# Designing a Minibinder Against an ArsR Family Transcriptional Regulator

The target is an archaeal ArsR family transcriptional regulator, and the designed partner is a 67-residue minibinder.

Target sequence: MRDLVSTFGRSPRVLVLDFLLNNSTIDYCKSDIAARTGISRATLELFWNELIKTNIITRTRKIGRAEMYKLNKELPLVQKLMKLTNKKGDKK

Starting binder sequence: MSEWDKYYIKERILAQMFNVLISISSFEKDSEEYKKAKKEFKRLIERLAKLDPNSELIKALRELLED

In silico complex, binder last:
Amino acid sequence: MRDLVSTFGRSPRVLVLDFLLNNSTIDYCKSDIAARTGISRATLELFWNELIKTNIITRTRKIGRAEMYKLNKELPLVQKLMKLTNKKGDKK
Amino acid sequence: MSEWDKYYIKERILAQMFNVLISISSFEKDSEEYKKAKKEFKRLIERLAKLDPNSELIKALRELLED
């Protein structure tokens, strides 16, 4: 059994993807993702749009002014990462 | 080469591999961009294998982009 961090190291991109893989059924706002992964908001801003553009994360809903996002479990890359880490996504 | 040197180089290769994986998700599977990215990922695996040839990690990485 391995996780993304033990596989690819502790870079900010890996930390975010690892968090989302472990929490794939819940949506989060950008600030929550930064807080829970331990990276700064400024660091997350460096690649946030890349995550959206690649469809790795998808917007789910808006709560007040907060836009919520979650891991896109339909994306083939995400499915392959779940297989690599022995995660079993629950599509709801 | 020292174990510290190997560790440092391995971490750099792995970070590069992850960046390739992120970029691949934006390409269509039959596109030239996807084919180039997959080839680059395989080259990085072979570099990693030269530093640490025995691991289930190498096998898992080779299978990651298999269809």

All structures and binding effects described here are computed predictions; none has been measured.

## A15V/L21K/L61E

**Problem.** In the starting design, A15 and L21 sit on the binder's helix 1 and L61 on its helix 3. What happens when they become valine, lysine and glutamate?

**Solution.** The triple mutant is expected to be a much weaker binder, so the starting design remains the current lead. L21 packs on the target's F8 and L77, L61 packs on F8, and A15 only grazes F8. With the mutations, the model no longer settles on a pose. A likely reason is that K21 and E61 put charge where greasy side chains met a greasy surface, though the three changes are not separated.

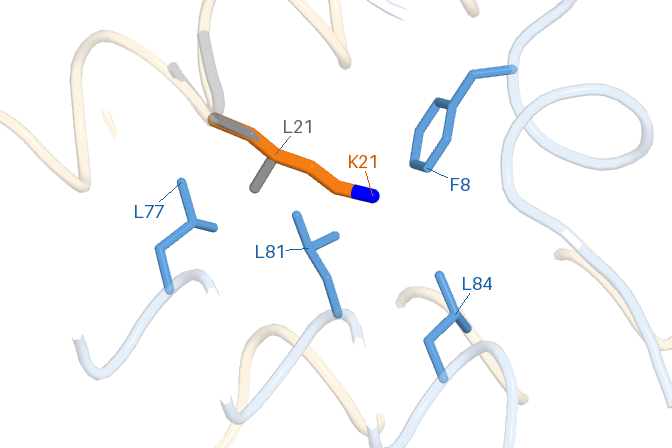
Close-up of L21K laid onto the earlier design's pose, with the old side chain gray, the new one orange and the target's F8, L77, L81 and L84 blue. Here and below, any dashes link polar atoms that lie close in one sampled model; the discussion ignores those that don't recur across predictions.

## L14Q/S23K/A37L

**Problem.** L14 and S23 lie on helix 1 and A37 on helix 2. How does the starting design respond to glutamine, lysine and leucine at these positions?

**Solution.** This mutant is expected to bind far more strongly, and all three mutations enter the current lead. Q14 keeps L14's packing on the target's F8, and its side chain adds a hydrogen bond to the backbone of T7. K23 comes only lightly near E50, while L37 has no steady target contact. Elsewhere, the binder's M17 now packs on F8 and L57 on T7. Q14's added polar contact may help, but the mutations arrived together and none can claim the gain.

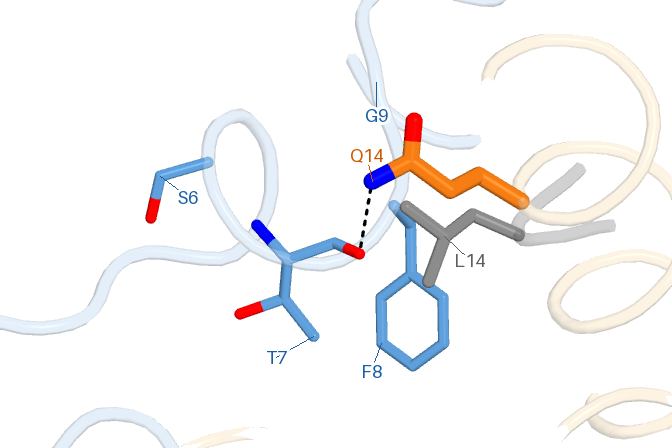
Close-up of L14Q, with the target's S6, T7, F8 and G9.

## Q14H/N19D/I22D

**Problem.** All three residues are on helix 1. Can the current lead take histidine at 14 and aspartate at both 19 and 22?

**Solution.** Affinity is expected to fall sharply, and the lead stays as it was. H14 is rich in contacts: it hydrogen-bonds to the target's S11 and the backbone of F8, and packs on F8, G9, S11, R13 and V14. D19 loses N19's light touch on R13. I22 had packed on R13, E50 and I56, whereas D22 merely brushes L77. The whole pose shifts, and F18 and S26 lose packing on L4 and T54. An acid is probably a poor replacement for greasy I22, especially near the acidic E50.

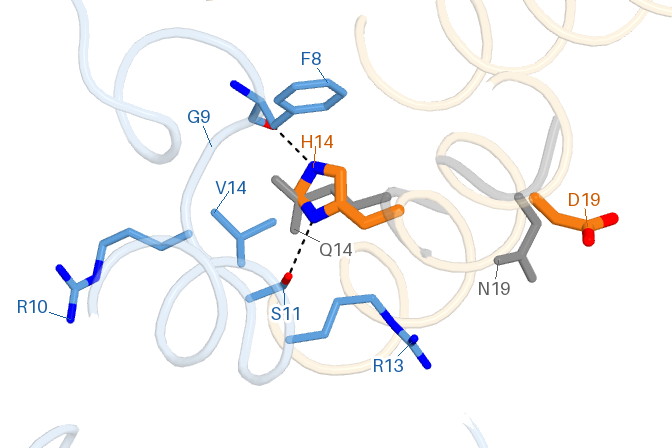
Close-up of Q14H and N19D, the old binder laid onto the new pose, with the target's F8, G9, R10, S11, R13 and V14.

## N19M/L21F/A60G

**Problem.** N19 and L21 sit on helix 1, A60 on helix 3. What do methionine, phenylalanine and glycine do to the current lead?

**Solution.** The mutant is expected to be a far weaker binder, and nothing is carried forward. Before the change, L21 packs on the target's F8 and L77, N19 lightly touches R13, and A60 lies at the edge of R2 and L84. Afterwards there is no reliable pose from which to read new contacts. F21 is bulkier than leucine and may not fit the same space, but the blame cannot be assigned.

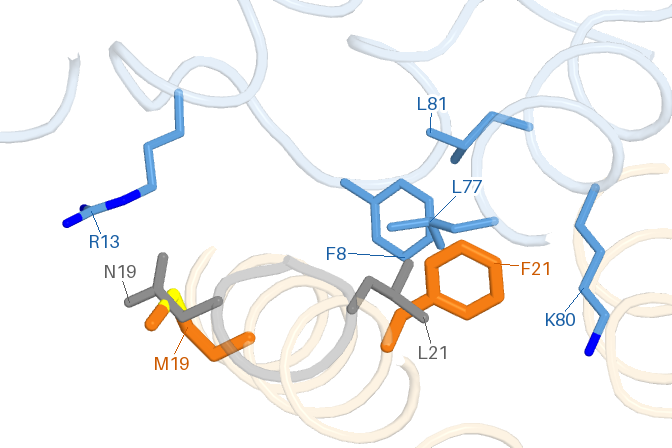
Close-up of L21F and N19M, with the target's F8, R13, L77, K80 and L81.

## Q14E/L21E/E66D

**Problem.** Q14 and L21 are on helix 1, and E66 is in the loop near the binder's end. What follows when the first two become glutamate and the third aspartate?

**Solution.** This step is expected to reduce affinity greatly, leaving the current lead in place. Q14's side chain had bonded to the backbone of the target's T7, L21 had packed on F8 and L77, and E66's own backbone had bonded to K80. The prediction for the mutant gives no dependable pose. The charge of E21 probably suits its greasy neighbors badly, though E14 and D66 may also contribute.

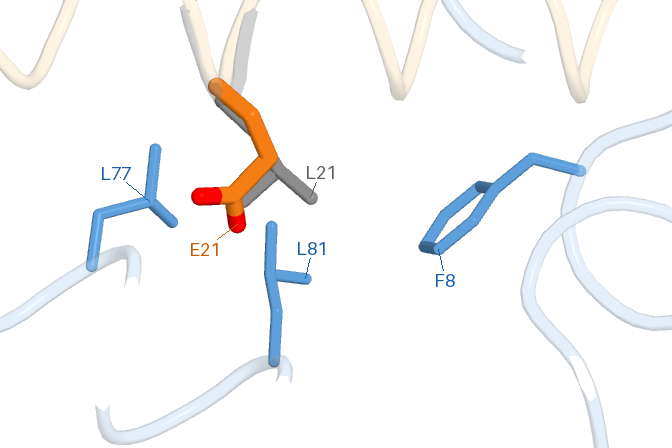
Close-up of L21E laid onto the earlier design's pose, with the target's F8, L77 and L81.

## A15W/F18I/L64A

**Problem.** A15 and F18 lie on helix 1 and L64 on helix 3. Can the current lead accept tryptophan, isoleucine and alanine here?

**Solution.** It is expected to become a much weaker binder, and the lead does not change. F18 had packed on the target's L4, F8, R13, V14 and L17. L64 had packed on K80 and L84, with its backbone bonded to K80, while A15 only skimmed F8 and S11. The mutant's placement is too uncertain to show replacements. Bulky W15 may crowd a spot that held a tiny side chain, but the other two mutations are equally open to suspicion.

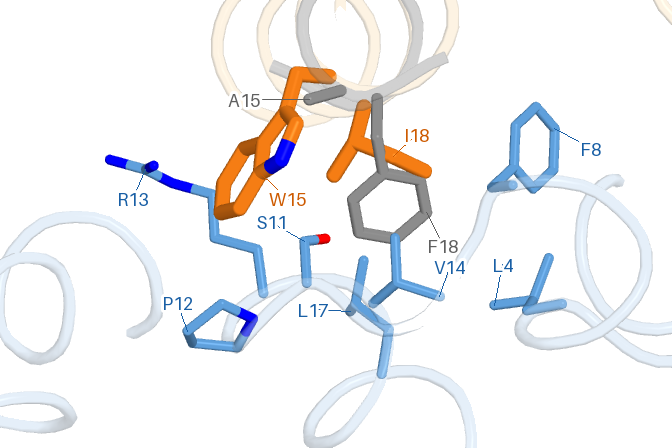
Close-up of F18I and A15W, with the target's L4, F8, S11, P12, R13, V14 and L17.

## L61Y

**Problem.** L61 sits on helix 3. What does tyrosine do there, with nothing else changed?

**Solution.** Y61 is expected to enhance affinity, and it joins the current lead. L61 packed only on the target's F8. Y61 keeps that contact, packs on T7 as well, and forms a side-chain hydrogen bond to T7's backbone. F18 also gains packing on L81. As a lone mutation, L61Y earns the credit, probably because tyrosine pairs an aromatic ring with a polar group.

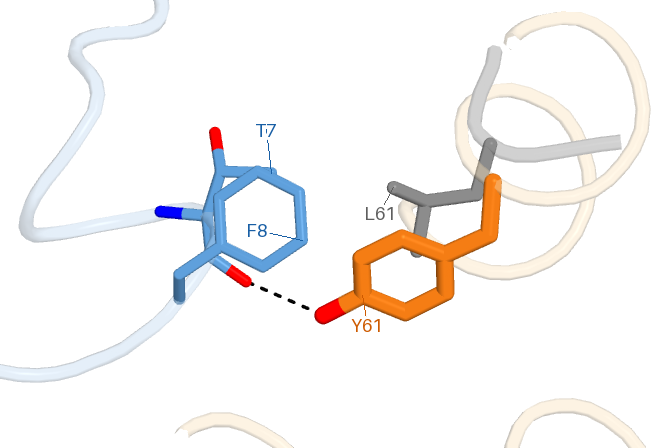
Close-up of L61Y, with the target's T7 and F8.

## Q14L/Q16E/F18M/A60I

**Problem.** Positions 14, 16 and 18 are on helix 1, and 60 is on helix 3. What happens when the current lead regains L14 and takes on E16, M18 and I60?

**Solution.** The result is expected to be a stronger binder, and all four mutations are carried forward. L14 still packs on the target's F8 but gives up Q14's hydrogen bond to T7. M18 keeps F8, V14 and L17 while losing L4, R13 and L81. I60 turns A60's faint touch into packing on R2 and L84, and E16 contacts nothing steadily. E11's side chain now bonds to the backbone of R10. The larger, greasy I60 is a plausible source of the gain, but the set does not isolate it.

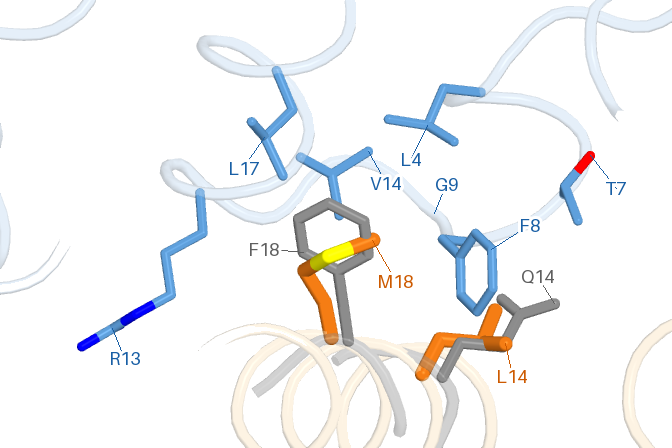
Close-up of F18M and Q14L, with the target's L4, T7, F8, G9, R13, V14 and L17.

## N19A

**Problem.** N19 sits on helix 1. Does the current lead need its polar side chain?

**Solution.** Apparently not: N19A is expected to bind about as well, so the lead is kept unchanged. N19 only lightly touches the target's R13 and E50, and A19 packs on R13. The asparagine's polar group probably contributes little here.

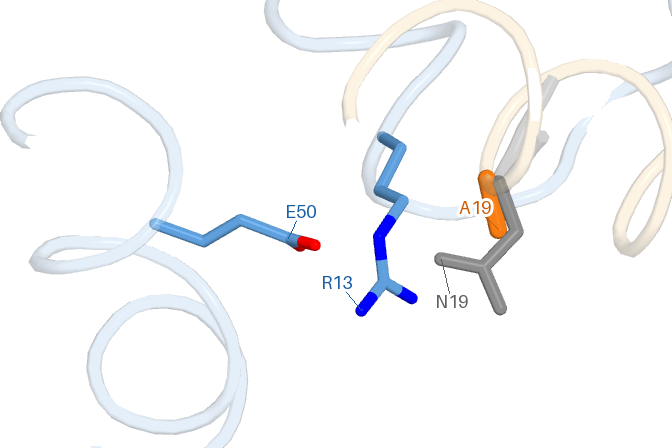
Close-up of N19A, with the target's R13 and E50.

## E11K/A15N/M18F/L21M

**Problem.** All four positions lie along helix 1. How does the current lead fare with lysine, asparagine, phenylalanine and methionine?

**Solution.** Much weaker binding is expected, and the lead stands. F18 recovers packing on the target's L4 and R13, and M21 keeps F8 and L77 while adding L81. N15 barely meets S11. K11, however, loses E11's side-chain bond to the backbone of R10, and D67's salt bridge with K80 also disappears. Reversing the charge at 11 beside a positively charged stretch of the target may be costly, but four mutations share the result.

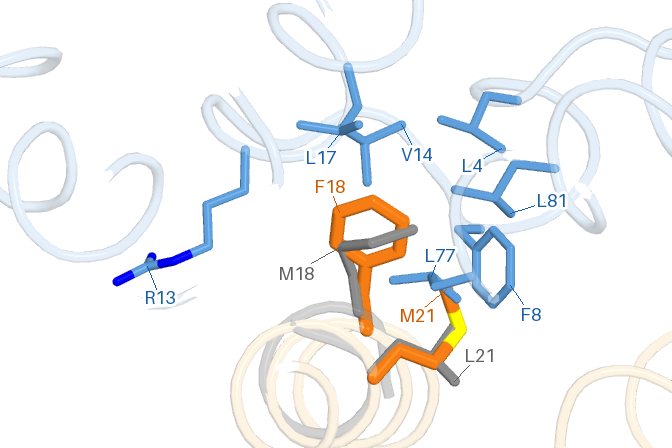
Close-up of M18F and L21M, with the target's L4, F8, R13, V14, L17, L77 and L81.

## L21M/I60W/L64E

**Problem.** L21 is on helix 1, I60 and L64 on helix 3. What do methionine, tryptophan and glutamate bring to the current lead?

**Solution.** The mutant is expected to be a weaker binder and is not adopted. M21 retains packing on the target's F8 and L77, and W60 adds K80 to I60's contacts with R2 and L84. E64 trades a backbone hydrogen bond to K80 for a salt bridge with it, while D67 loses its own salt bridge to that same lysine. The new charge pair may therefore largely replace an old one. The contacts do not fully explain the decline.

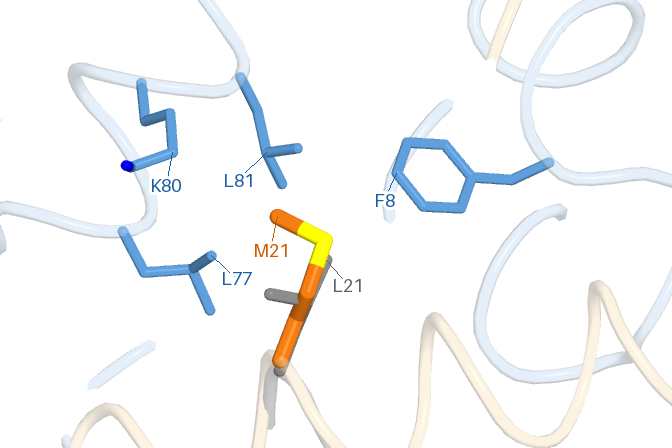
Close-up of L21M, with the target's F8, L77, K80 and L81.

## Y61I

**Problem.** On helix 3, Y61 is replaced by isoleucine, alone. How much does the tyrosine matter to the current lead?

**Solution.** A great deal, by this prediction: Y61I is expected to reduce affinity severely, and Y61 stays. I61 still packs on the target's T7 and F8 but cannot make the side-chain hydrogen bond to T7's backbone. E11's bond to the backbone of R10 and D67's salt bridge with K80 vanish too. Losing the tyrosine's polar group is a reasonable part of the explanation, though perhaps not all of it.

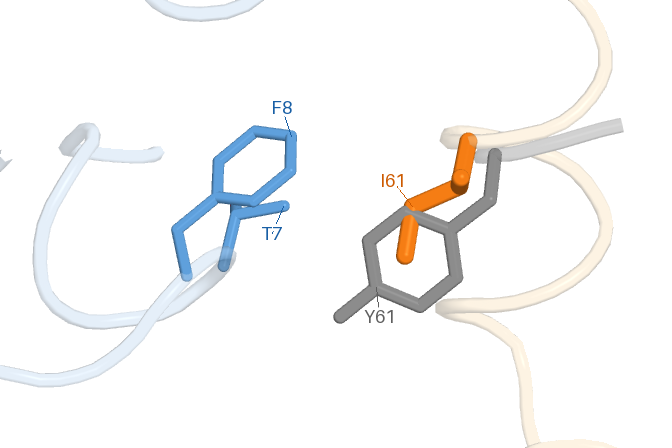
Close-up of Y61I, with the target's T7 and F8.

## L14Q/Y34R/L44N

**Problem.** L14 is on helix 1, Y34 and L44 on helix 2. What if the current lead takes glutamine, arginine and asparagine?

**Solution.** It is expected to be a weaker binder, so the mutations are dropped. Q14 again packs on the target's F8 and bonds through its side chain to T7's backbone. Positions 34 and 44 have no steady target contact before or after, while N19 gains a hydrogen bond to R13. The interface contacts do not account for the loss. Polar residues on helix 2 might disturb the binder's own packing, but that is only a possibility.

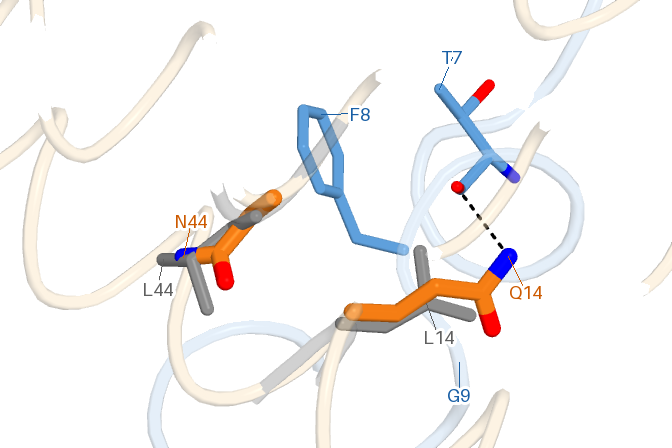
Close-up of L14Q and L44N, with the target's T7, F8 and G9.

## E11F/A15I/M18V/L64S

**Problem.** Three of these positions are on helix 1, and L64 is on helix 3. Does the current lead tolerate phenylalanine, isoleucine, valine and serine?

**Solution.** It is expected to bind far less strongly, and the lead is retained. E11 had bonded to the backbone of the target's R10, M18 had packed on F8, V14 and L17, and L64's backbone had bonded to K80. The model cannot place the mutant convincingly. F11 lacks the polar side chain needed for E11's bond, which may matter, but no single culprit emerges.

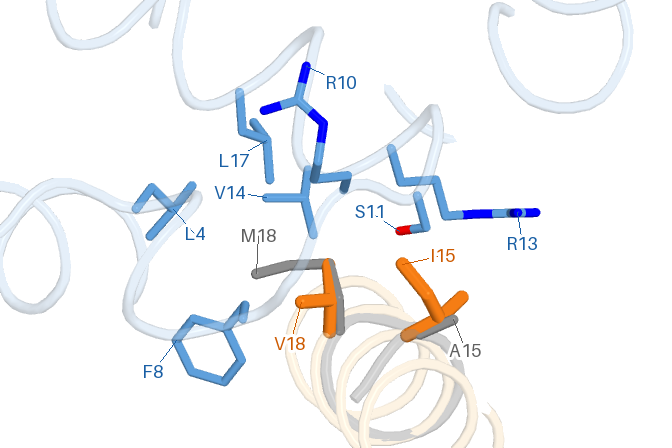
Close-up of M18V and A15I laid onto the earlier design's pose, with the target's L4, F8, R10, S11, R13, V14 and L17.

## I22V/S25T/S26Y/Y61V

**Problem.** I22, S25 and S26 are on helix 1, Y61 on helix 3. What do valine, threonine, tyrosine and valine do to the current lead?

**Solution.** Affinity is expected to drop heavily, and none of the four is kept. V22 holds the target's E50 and I56 but loses R13, L17 and L51. T25 packs on T54 and L75, and Y26 moves from T54 to K53. V61 keeps F8 but loses T7 entirely, including the hydrogen bond. Valine's smaller size probably leaves contacts unfilled at 22 and 61, though the shares are unknown.

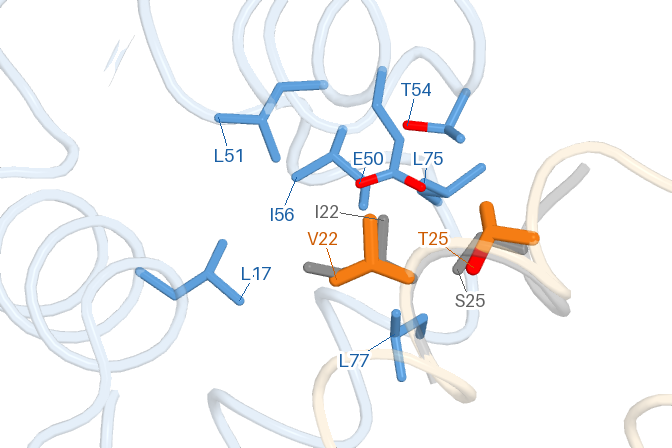
Close-up of I22V and S25T, with the target's L17, E50, L51, T54, I56, L75 and L77.

## E11D/M17A/N19S/Y61F

**Problem.** E11, M17 and N19 lie on helix 1, Y61 on helix 3. Can aspartate, alanine, serine and phenylalanine stand in for them in the current lead?

**Solution.** The mutant is expected to be a much weaker binder, and the lead holds. D11 only brushes the target's G9 and loses the bond to R10's backbone. A17 merely grazes F8, where M17 packed, and S19 lightly touches R13. F61 still packs on F8 but gives up T7. Phenylalanine keeps the ring without tyrosine's polar group, a likely but unisolated weakness.

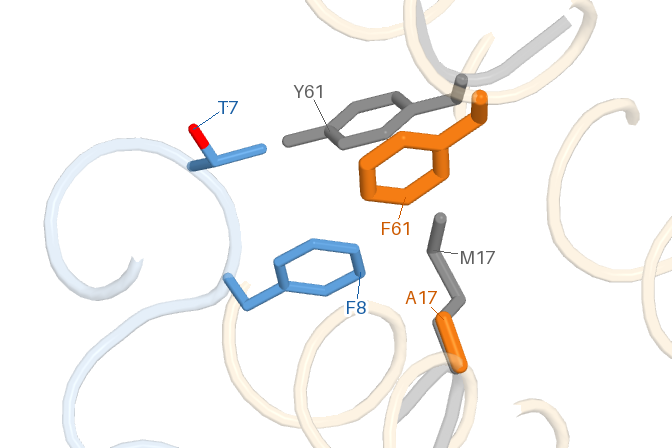
Close-up of Y61F and M17A, with the target's T7 and F8.

## S26G

**Problem.** S26 sits on helix 1. What does the current lead lose if its side chain is removed?

**Solution.** Very little: S26G is expected to leave affinity about the same, and S26 is retained. The serine packs on the target's T54, while G26 only skims it. M18 and N19 both gain packing on R13. The small serine side chain probably adds little at this spot.

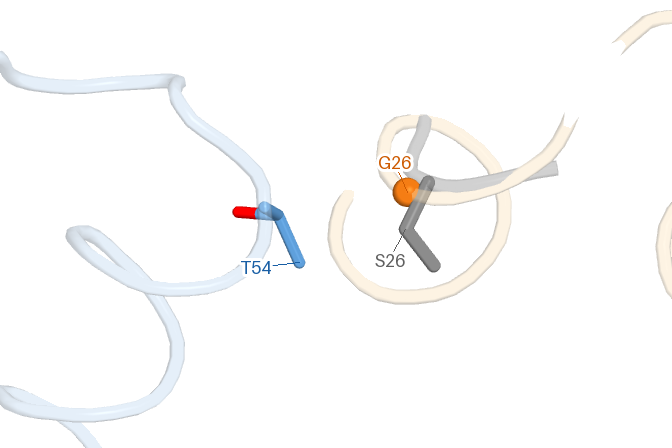
Close-up of S26G, with the target's T54.

## Y7E/M18F/S26G

**Problem.** All three residues are on helix 1. How does the current lead respond to glutamate, phenylalanine and glycine?

**Solution.** Its expected affinity is essentially unchanged, so the lead is not replaced. E7, like Y7, makes no steady target contact. F18 adds the target's L4, R13 and L81 to M18's F8, V14 and L17, while G26 barely reaches T54. N19 gains a hydrogen bond to R13, but E11's bond to R10's backbone and D67's salt bridge with K80 are lost. Gains and losses may offset one another.

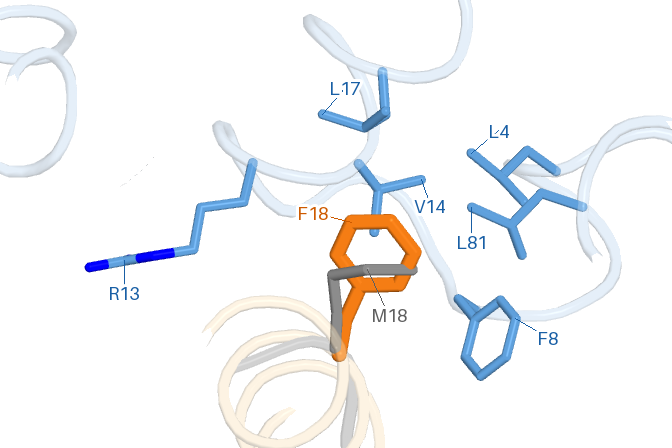
Close-up of M18F, with the target's L4, F8, R13, V14, L17 and L81.

## L14T/M18V/S25N/I60E

**Problem.** Positions 14, 18 and 25 are on helix 1, and 60 is on helix 3. What do threonine, valine, asparagine and glutamate do to the current lead?

**Solution.** They are expected to reduce affinity strongly, and the lead remains. T14 packs on the target's F8 and bonds to its backbone, and N25 packs on T54, L75 and L77. V18 loses L17. E60 keeps L84 and gains a salt bridge with K87, but gives up R2. Smaller V18 may fill the greasy surface less well, though the mutations cannot be judged separately.

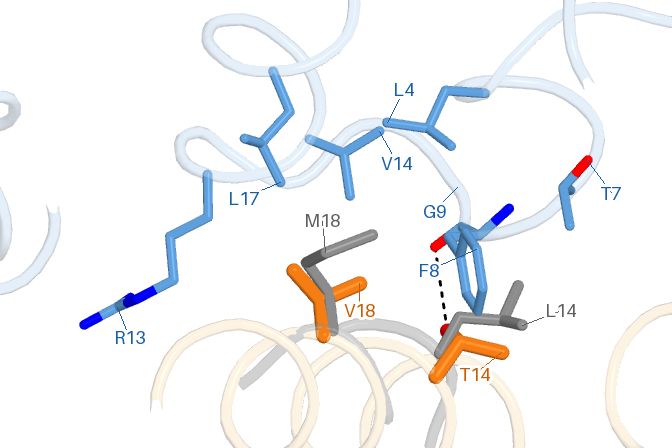
Close-up of M18V and L14T, with the target's L4, T7, F8, G9, R13, V14 and L17.

## The Best Design

The best design is the lead set by Q14L/Q16E/F18M/A60I. Relative to the start, it carries Q16E, F18M, S23K, A37L, A60I and L61Y, and it is expected to be a far stronger binder.

Best binder sequence: MSEWDKYYIKERILAEMMNVLIKISSFEKDSEEYKKLKKEFKRLIERLAKLDPNSELIKIYRELLED

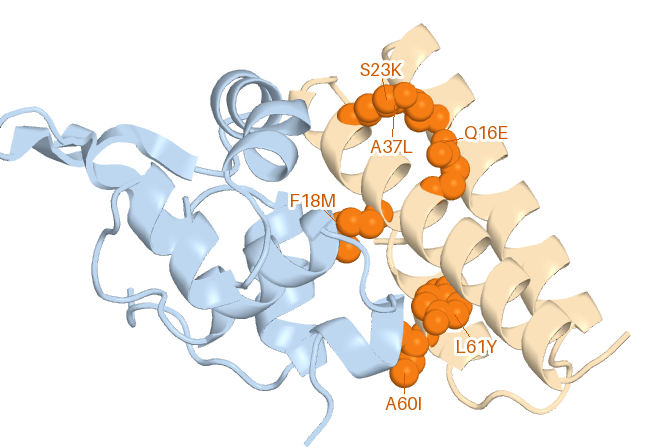
The whole complex, target pale blue and binder pale orange, with the side chains that differ from the start as orange spheres.

## What This Target Wants From a Binder

The predictions favor a greasy helix 1 face centered on the target's F8, with support from helix 3. The clearest lesson is at 61: tyrosine improves on leucine and far outperforms isoleucine in single-mutation tests, so an aromatic ring with a polar group is favored.

At 21, leucine is the safest choice against F8 and L77. Lysine, glutamate, phenylalanine and methionine all appear only in losing sets, always with other mutations. Isoleucine at 22 reaches R13, L17, E50, L51 and I56, and both aspartate and valine there accompany large losses. Position 18 favors a long or large greasy side chain: methionine and phenylalanine both occur in strong designs, while isoleucine and valine occur only in weak ones. Position 14 is less settled, since leucine and glutamine each feature in improved designs.

At 60, isoleucine arrives with a gain, whereas glycine, tryptophan and glutamate arrive with losses. Leucine at 64 and glutamate at 11 also look worth keeping, though their replacements were never tested alone. Positions 19 and 26 are forgiving, as N19A and S26G change little.

Above all, the predictions advise against putting charge into the greasy contacts around F8 and L77, and against assuming that a new hydrogen bond or salt bridge will repay lost packing.